# Side chains at the interface of a minibinder and RsfS

The target is the ribosomal silencing factor RsfS from Halodesulfovibrio. The site considered here is a stretch of beta sheet bordered by helical segments and loops, where aromatic and aliphatic side chains lie beside charged ones. The binder is a 79-residue miniprotein that meets this surface with its first two helices.

Target sequence: MIGKIEKKYSTVSSQEKVAKIIEWLEAKKASDVVVLDLEGVNAFTDAVVIATAKSVRQAKALADEVSMRAKGENYEHMRVEGKDNAQWVLVDLNDVIVNIFQEDVRDSFNLESLWADAKVLYKSEAE

Starting binder sequence: SYMIQGFYNFAKQLYNIARRQIKQEKSSKKKLKIARKAEKVLRKIVKKFEEKSDDKESIEAVKKFIDEKIEELRKLARQ

Structure prediction before any mutation:
């Protein structure tokens, strides 16, 4: 389909997007926020944001906050997965993917290990 | 299990991103490069699932799903 835009259309850099996403997640009390820079690594997206929620309710609220704010900033908002059970919610913003985990699921999966060579752009202080 | 659903969802999103990039790319060489990058990451997901599961049937289901997605990307990259 010619004219359907599935590419990056926002003018904001992925780094600027990540800075806002961190702010939104931490304002909503997400813990253990980590951002990996995937540029120059074997990946298709520019950054991965990883955060922990304390409950299913908080995980859903964090995902909704990211989605609502991203749309308000006119960021690409492609899809949300896993929100029903909210053990691992994924918000696909095209050049940035946001992952919101319950703690035990995060520890078990260890998503960061997929990109051990990636630069850590941000890591929240331990709590 | 939450873990197997999480693996499927994550693999599906990586597939969707790769598919979008291949469709937007004009260069046949670059389309194939995107497909190869996607394959590498998707196979890492399989290996990570093998590390977390001792259920051979679940492992084979994940491998089959990933193989199908890899093949879909290869076919798309050759168009």
């Amino acid at each position: 389909m010619i004219g359907k835009i599935e590419k990056k259309y926002s003018t904001v850099s992925s780094q600027e997007k990540v800075a806002k996403i961190i702010e939104w997640l931490e304002a909503k009390k997400a813990s253990d926020v980590v951002v990996l820079d995937l540029e120059g690594v074997n990946a298709f997206t520019d950054a991965v944001v990883i955060a922990t929620a304390k409950s299913v309710r908080q995980a859903k609220a964090l995902a909704d906050e990211v989605s609502m704010r991203a749309k308000g900033e006119n960021y690409e908002h492609m899809r949300v997965e896993g929100k029903d059970n909210a053990q691992w919610v994924l918000v696909d913003l095209n050049d940035v993917i946001v992952n919101i985990f319950q703690e035990d699921v995060r520890d078990s999966f260890n998503l960061e290990s997929l990109w051990a060579d990636a630069k850590v752009l941000y890591k929240s202080e331990a709590e | 299990s939450y873990m197997i659903q999480g693996f499927y969802n994550f693999a599906k999103q990586l597939y969707n991103i790769a598919r979008r990039q291949i469709k937007q790319e004009k260069s046949s060489k670059k389309k194939l490069k995107i497909a190869r990058k996607a394959e590498k990451v998707l196979r890492k997901i399989v290996k990570k699932f093998e590390e977390k599961s001792d259920d051979k049937e679940s492992i084979e289901a994940v491998k089959k799903f990933i193989d199908e997605k890899i093949e879909e990307l290869r076919k798309l990259a050759r168009q």

All structures here are predicted, and every binding outcome is inferred from them rather than measured. Each mutant is made from, and compared with, the best design so far, called the template. Mutations are always in the binder.

## The hydrophobic patch and its polar borders

Phe10 to Leu in helix 1, with Val41 to Leu in helix 2, is predicted to render the binder less sticky toward the target. In the template, Phe10 rests in a hydrophobic patch formed by the target's Trp88, Leu90, Leu111, Leu114 and Trp115. Leucine keeps only Trp88 of these and picks up the target's Phe109. Binder Leu41 reaches target Trp115 while staying against target Phe44, but this apparently does not compensate.

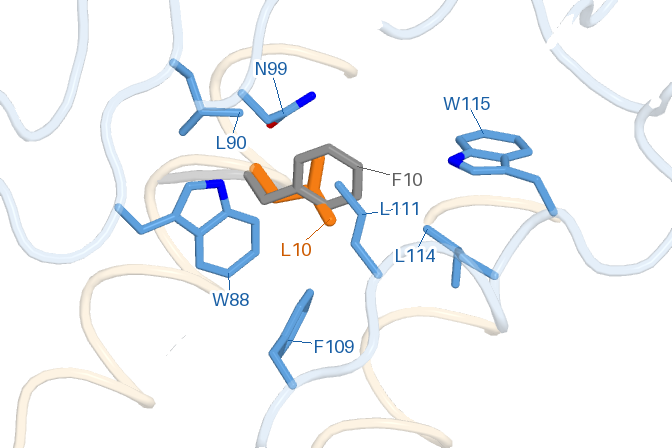
Binder Phe10 to Leu, with the old side chain gray, the new one orange, and target residues including Trp88, Leu90 and Trp115 blue. Each close-up shows one of several predicted models, with close polar atoms joined by dashes; the description keeps to bonds found in a majority of the models.

The mutant combining Phe10 to Gln with Arg20 to Val, both in helix 1, is modelled as by far the weaker binder. It cannot be placed reliably on the target, so only the old contacts can guide us. Glutamine brings a polar amide to the hydrophobic patch, and valine cannot reproduce the salt bridge from Arg20 to the target's Asp92. Either could be costly.

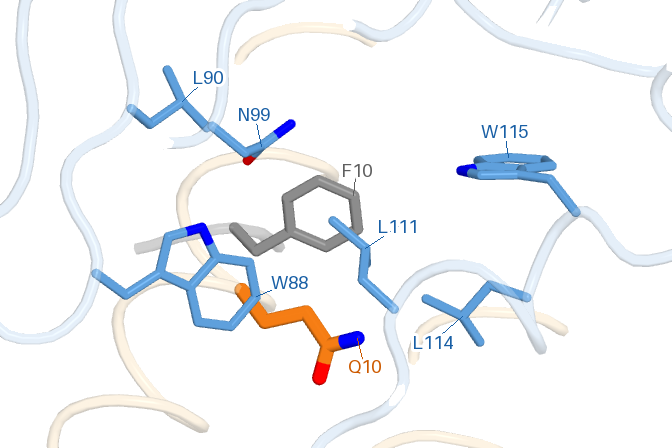
Binder Phe10 to Gln, with target Trp88, Leu90, Leu111 and Trp115.

The thing to know about Gln24 to Phe in helix 1, paired with Lys48 to Tyr in helix 2, is that it leaves the predicted interaction about the same. Tyrosine preserves the lysine's hydrogen bonds to target Ser113 and the backbone of target Phe109, and adds another to the backbone of target Asn110. Phe24 touches the target's Glu6 as well as its Lys7. Extra contacts need not bring an advantage, and the template stays.

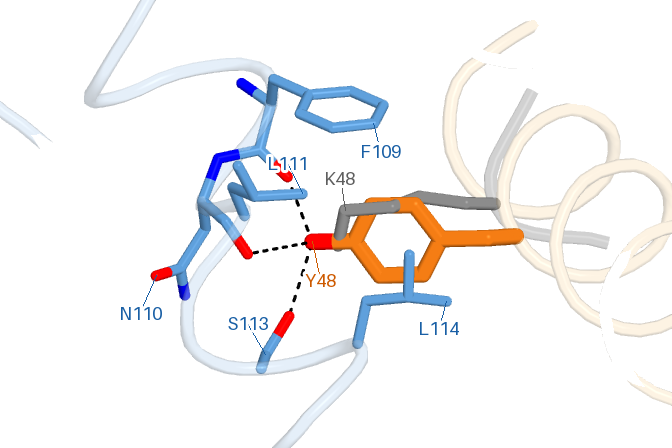
Binder Lys48 to Tyr beside target Phe109, Asn110, Ser113 and Leu114.

For Arg20 to Ile with Lys37 to Asn, the computed verdict is strongly destabilizing for binding. No dependable arrangement of the complex emerges. In the template, Arg20 lies against the target's Glu6 and Met78 while pairing with its Asp92, whereas Lys37, in helix 2, only grazes the target loop from Asn42 to Phe44. The arginine is thus the likelier loss, although this pair cannot establish that.

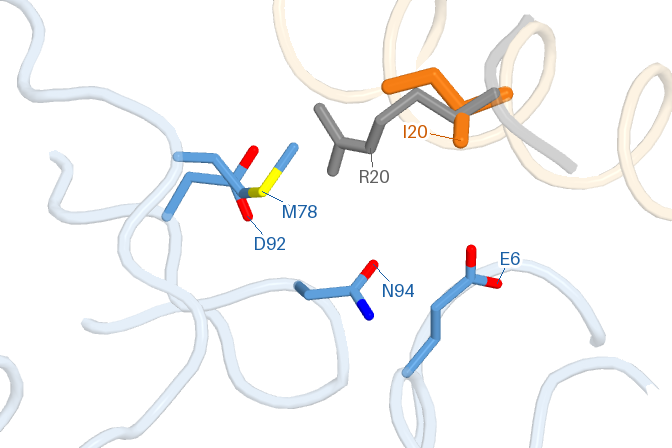
Binder Arg20 to Ile near target Glu6, Met78 and Asp92.

The predicted outcome of Arg20 to Glu alone is a large loss in engagement of the target. Again the binder finds no trustworthy placement, and this time position 20 is isolated. Reversing the charge removes the partner of target Asp92 and would set a carboxylate near both that residue and target Glu6, where repulsion is plausible.

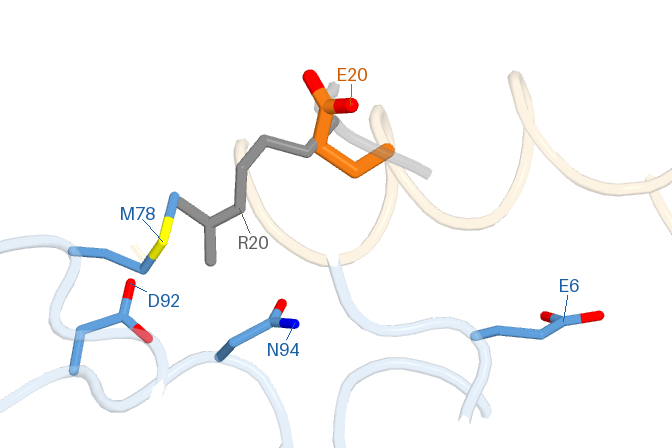
Binder Arg20 to Glu with target Glu6, Met78, Asp92 and Asn94.

## Helix 1 along the target's sheet

Asn9 to Leu makes the modelled binder less sticky. Asparagine sits against the target's Glu81, and leucine keeps that contact while also reaching target Trp88. Binder Tyr2 gains a contact with target Asn85 too, so the contacts do not explain the decline. A small polar side chain may simply be a better neighbour for the glutamate.

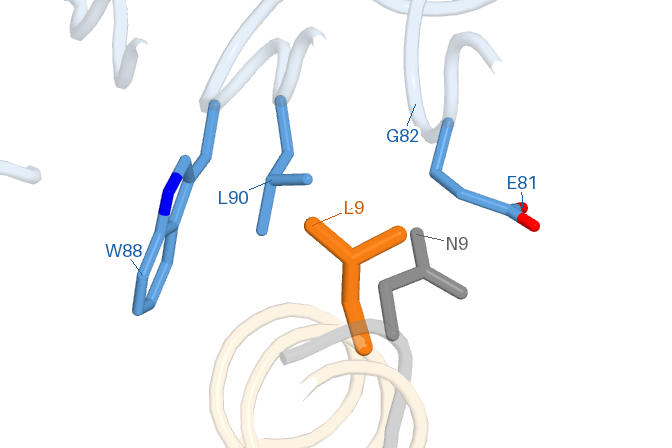
Binder Asn9 to Leu beside target Glu81 and Trp88.

Built from the same template, the Arg20 to Tyr mutant is predicted to be much the weaker binder. Its position on the target is unresolved. Tyrosine is large and can donate a hydrogen bond, but it offers target Asp92 no positive charge. Since aliphatic, acidic and aromatic replacements all appear in poorly ranked mutants, the site seems to prefer a long, positively charged side chain.

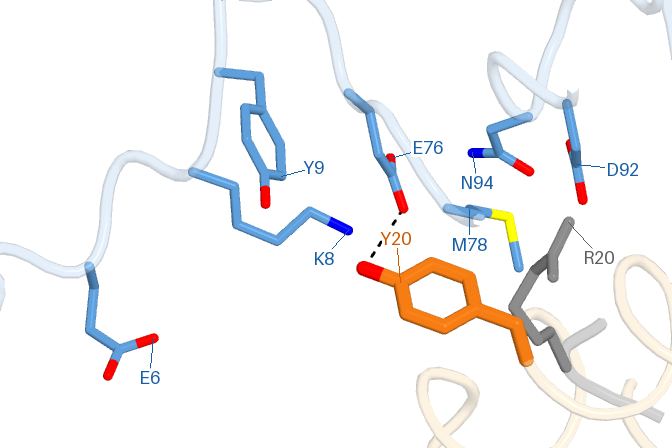
Binder Arg20 to Tyr among target Glu6, Glu76, Met78 and Asp92.

What matters about Phe10 to Val is that it weakens the predicted interaction. Like leucine, valine touches the target's Trp88 and Phe109 but misses the rest of the patch. The salt bridge from binder Lys12 to target Glu81 also disappears, as does the packing of binder Lys48 against target Phe109. This single mutation suggests that position 10 needs the breadth of a hydrophobic ring.

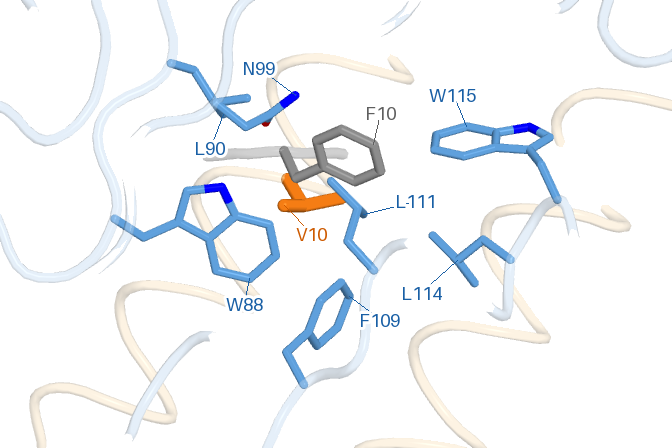
Binder Phe10 to Val with target Trp88, Leu90, Phe109 and Trp115.

For Gln24 to Phe alone, the computed verdict is roughly neutral for binding. Glutamine leans on the target's Lys7, whereas the ring only brushes its Glu6. Binder Gln21 loses its hydrogen bond to the backbone of target Phe44, and binder Val41 loses contact with the same residue, at no evident cost. Position 24 seems to accept either side chain, and the template keeps glutamine.

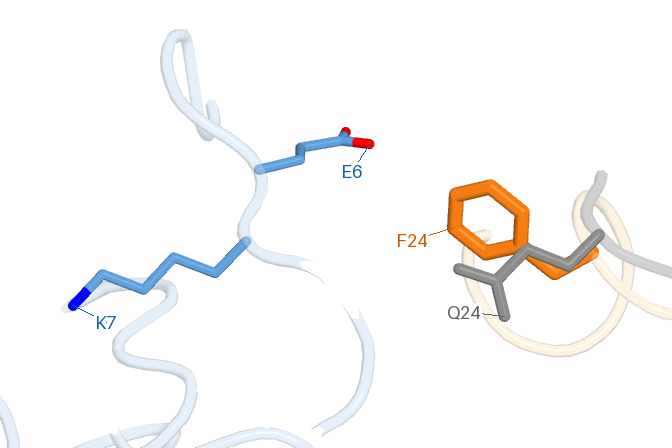
Binder Gln24 to Phe near target Glu6 and Lys7.

The outcome of Gly6 to Ile with Asn9 to Tyr is a loss in predicted engagement. Glycine scarcely reaches target Trp88, while isoleucine meets the target's Val105 and Phe109. Tyrosine hydrogen-bonds to the target backbone at Glu81 and Trp88. However, the binder shifts. Although its Gln13 gains a hydrogen bond to target Arg79, its Phe10 leaves target Leu90, its Val41 leaves target Phe44, and its Lys12 salt bridge breaks. The added bulk may buy local contacts at the expense of the overall fit.

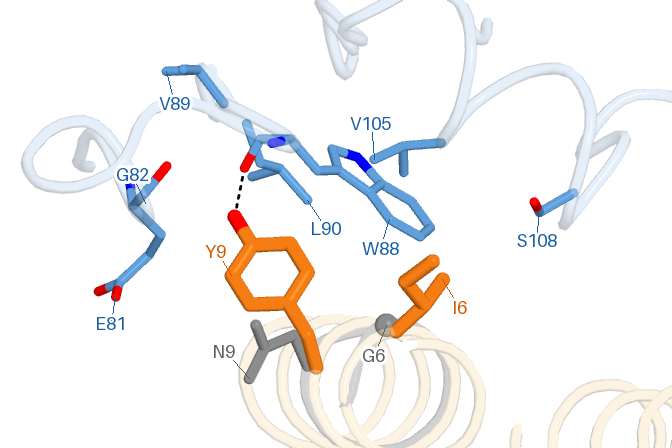
Binder Asn9 to Tyr and Gly6 to Ile, with the old binder laid onto the new pose, near target Glu81, Trp88 and Val105.

Asn9 to Arg, together with Lys44 to Phe in helix 2, is expected to render the binder far less sticky. The prediction settles on no reliable complex. Arginine might look like a partner for target Glu81, but it is much longer than asparagine, and a phenylalanine side chain cannot replace the lysine's hydrogen bond to the backbone of target Leu114. Their effects cannot be separated.

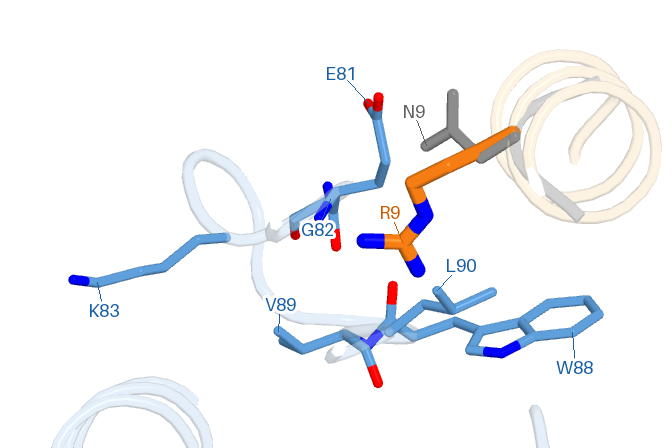
Binder Asn9 to Arg, with the mutant laid onto the earlier design's pose, near target Glu81, Gly82 and Trp88.

The Phe7 to Ala mutant, still built from the starting design, is modelled as by far the stronger binder. Phenylalanine contacts the target's Phe109, whereas alanine touches both that ring and target Trp88. Binder Tyr2 also gains contact with target Asn85. A reasonable inference is that the bulky ring crowds these target aromatics, while a methyl group lets helix 1 settle against them. This mutant becomes the template.

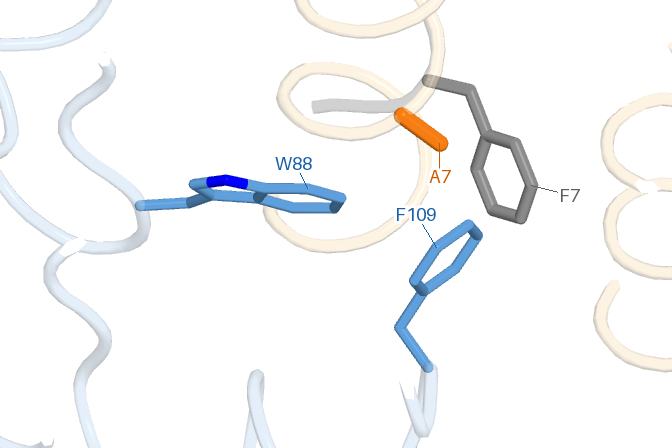
Binder Phe7 to Ala beside target Trp88 and Phe109.

## The two ends of helix 2

The point about Ile34 to Leu with Lys52 to Asn is that it weakens the computed interaction. Ile34 fits against the target's Ala43 and Phe44, but leucine only skims Phe44. At the other end of the helix, the shorter asparagine loses the lysine's hydrogen bond to the backbone of target Ser108. Other contacts lapse too, including that of binder Phe10 with target Leu114. Either mutation could be responsible.

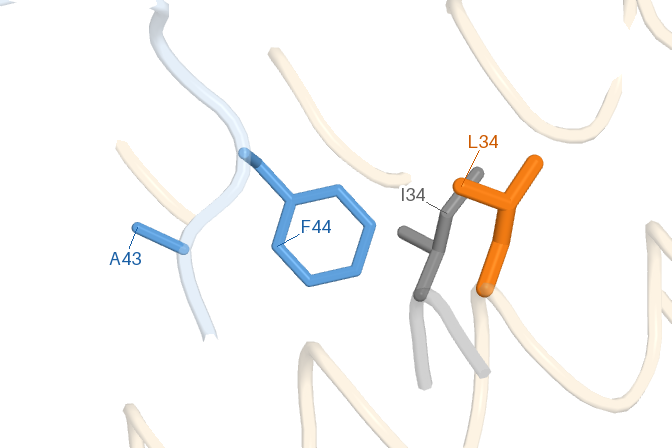
Binder Ile34 to Leu beside target Ala43 and Phe44.

For Lys37 to Asp with Phe49 to Leu, the predicted verdict is stabilizing for binding. In this template Lys37 rests on target Phe44. Aspartate keeps that contact, adds target Asn42 and hydrogen-bonds to the backbone of target Ala43. Leu49 meets target Phe109, where Phe49 has no consistent target contact. Both ends appear to fit more closely, so neither earns sole credit. Both mutations enter the template.

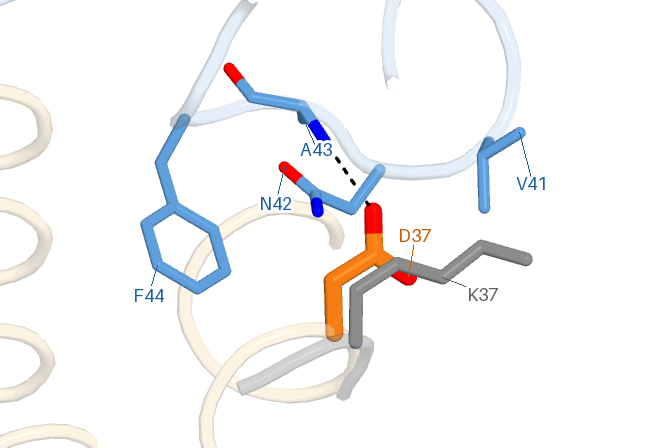
Binder Lys37 to Asp along target Val41, Asn42, Ala43 and Phe44.

The outcome of Leu49 to Arg is a large loss in modelled engagement. Arginine still touches target Phe109, but helix 1 is disturbed: binder Ala7, Asn9 and Phe10 lose their packing against target Trp88, Glu81 and Ile97 respectively, although binder Gln13 gains a hydrogen bond to that glutamate. A charge is probably hard to accommodate in a space that accepts leucine or phenylalanine. Leucine stays.

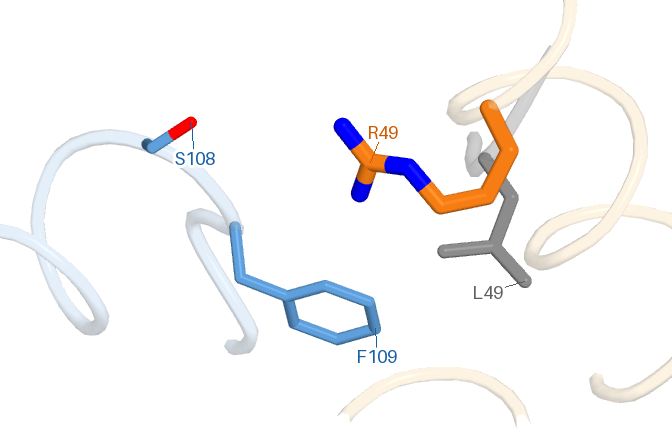
Binder Leu49 to Arg near target Ser108 and Phe109.

## The target's loops and the neighbouring sheet

Gln21 to Glu, in helix 1, leaves the binder about as sticky as before in the prediction. The two side chains have nearly the same shape, and both lie against target Phe44, so the added charge seems tolerated. Binder Val41 gains contact with target Leu114, while binder Asp37 loses target Asn42. The mutation is not carried forward.

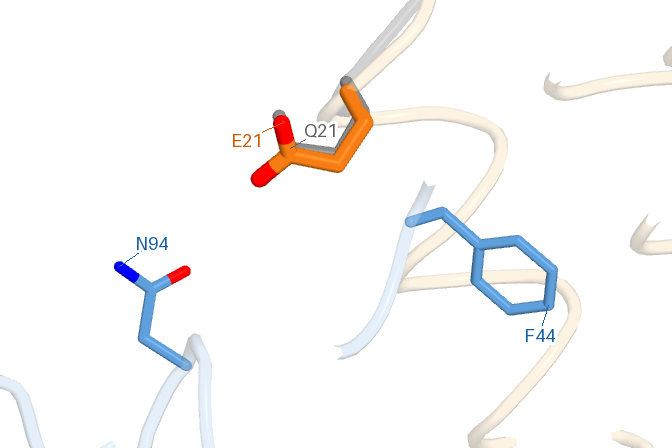
Binder Gln21 to Glu with target Phe44 and Asn94.

The mutant carrying Ile17 to Gly in helix 1 and Asp37 to Ile in helix 2 is predicted to be the stronger binder. Ile17 contacts the target's Phe44, Asp92 and Ile97, whereas glycine hardly reaches the target. Ile37 gives up the aspartate's hydrogen bond but nestles against the target's Ile2, Asn42 and Ala43. Binder Gln21 and Ile34 leave target Phe44, while binder Gln21 and Lys33 gain target Ile5 and Ile2 respectively. New packing against the target's N-terminal segment may outweigh the losses, though neither mutation is tested alone. Both join the template.

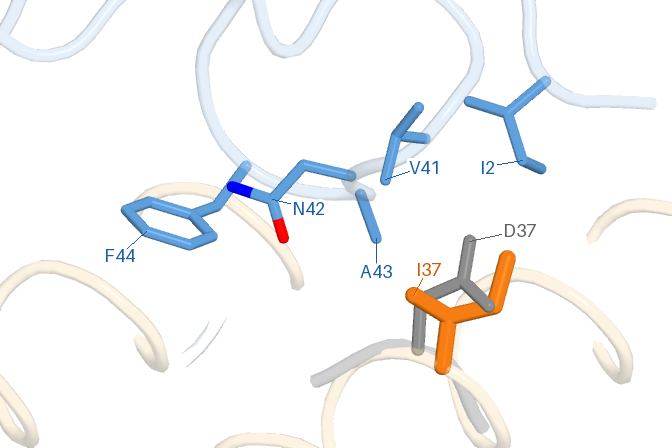
Binder Asp37 to Ile among target Ile2, Asn42, Ala43 and Phe44.

The thing to know about Arg20 to Glu on this template is that it weakens the predicted interaction. Here arginine rests on target Met78 without the earlier salt bridge, and glutamate makes no lasting target contact. The penalty is milder than on the starting design, yet it still fits a preference for a long, positive side chain near target Asp92. Arginine is retained.

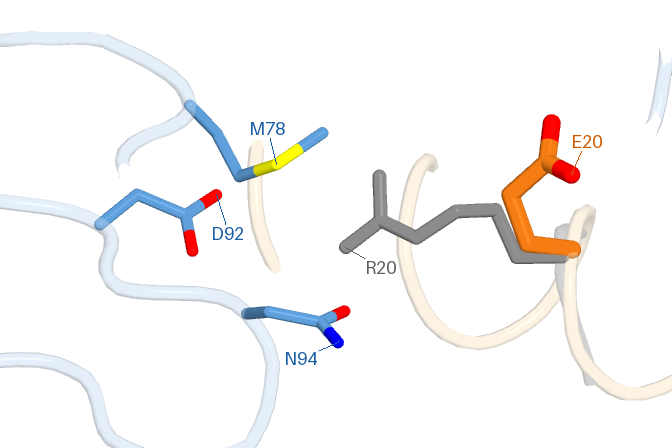
Binder Arg20 to Glu near target Met78, Asp92 and Asn94.

## The interface as a whole

The best design of the series differs from the start by Phe7 to Ala, Ile17 to Gly, Lys37 to Ile and Phe49 to Leu. It ranks far above the start in predicted binding, and its interface is modelled with confidence.

Final binder sequence: SYMIQGAYNFAKQLYNGARRQIKQEKSSKKKLKIARIAEKVLRKIVKKLEEKSDDKESIEAVKKFIDEKIEELRKLARQ

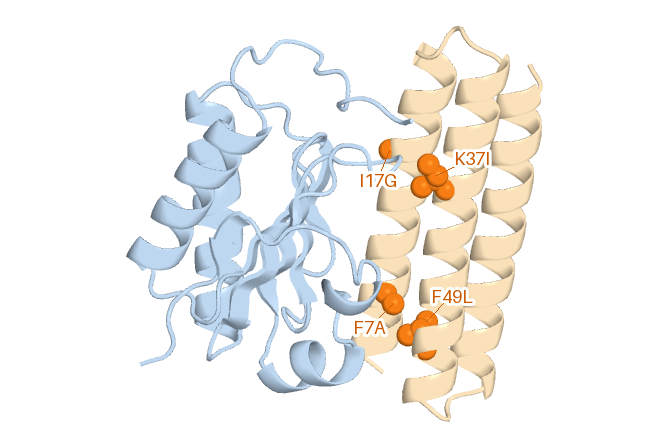
The final complex, with the target pale blue, the binder pale orange, and side chains that differ from the start as orange spheres.

The predictions favor a broad hydrophobic ring at binder position 10, covering the target patch around Trp88, Leu90 and Trp115, with a small alanine at position 7 beside the target's Trp88 and Phe109. They also favor arginine at position 20 and the small, polar asparagine at position 9. On helix 2, they favor leucine at 49 against target Phe109 and isoleucine at 37 against the target's loops, the latter together with glycine at 17, although these gains come only from paired mutations. Around this core, the best design keeps the salt bridge from its Lys12 to target Glu81 and hydrogen bonds from its Lys44 and Lys48 to the target backbone.

The predictions argue against shrinking Phe10, replacing Arg20, adding bulk at position 9, putting arginine at 49, or combining leucine at 34 with asparagine at 52. Binder positions 21 and 24 tolerate the replacements tried. Throughout, the predictions favor side chains that fit the available space over those that merely add contacts.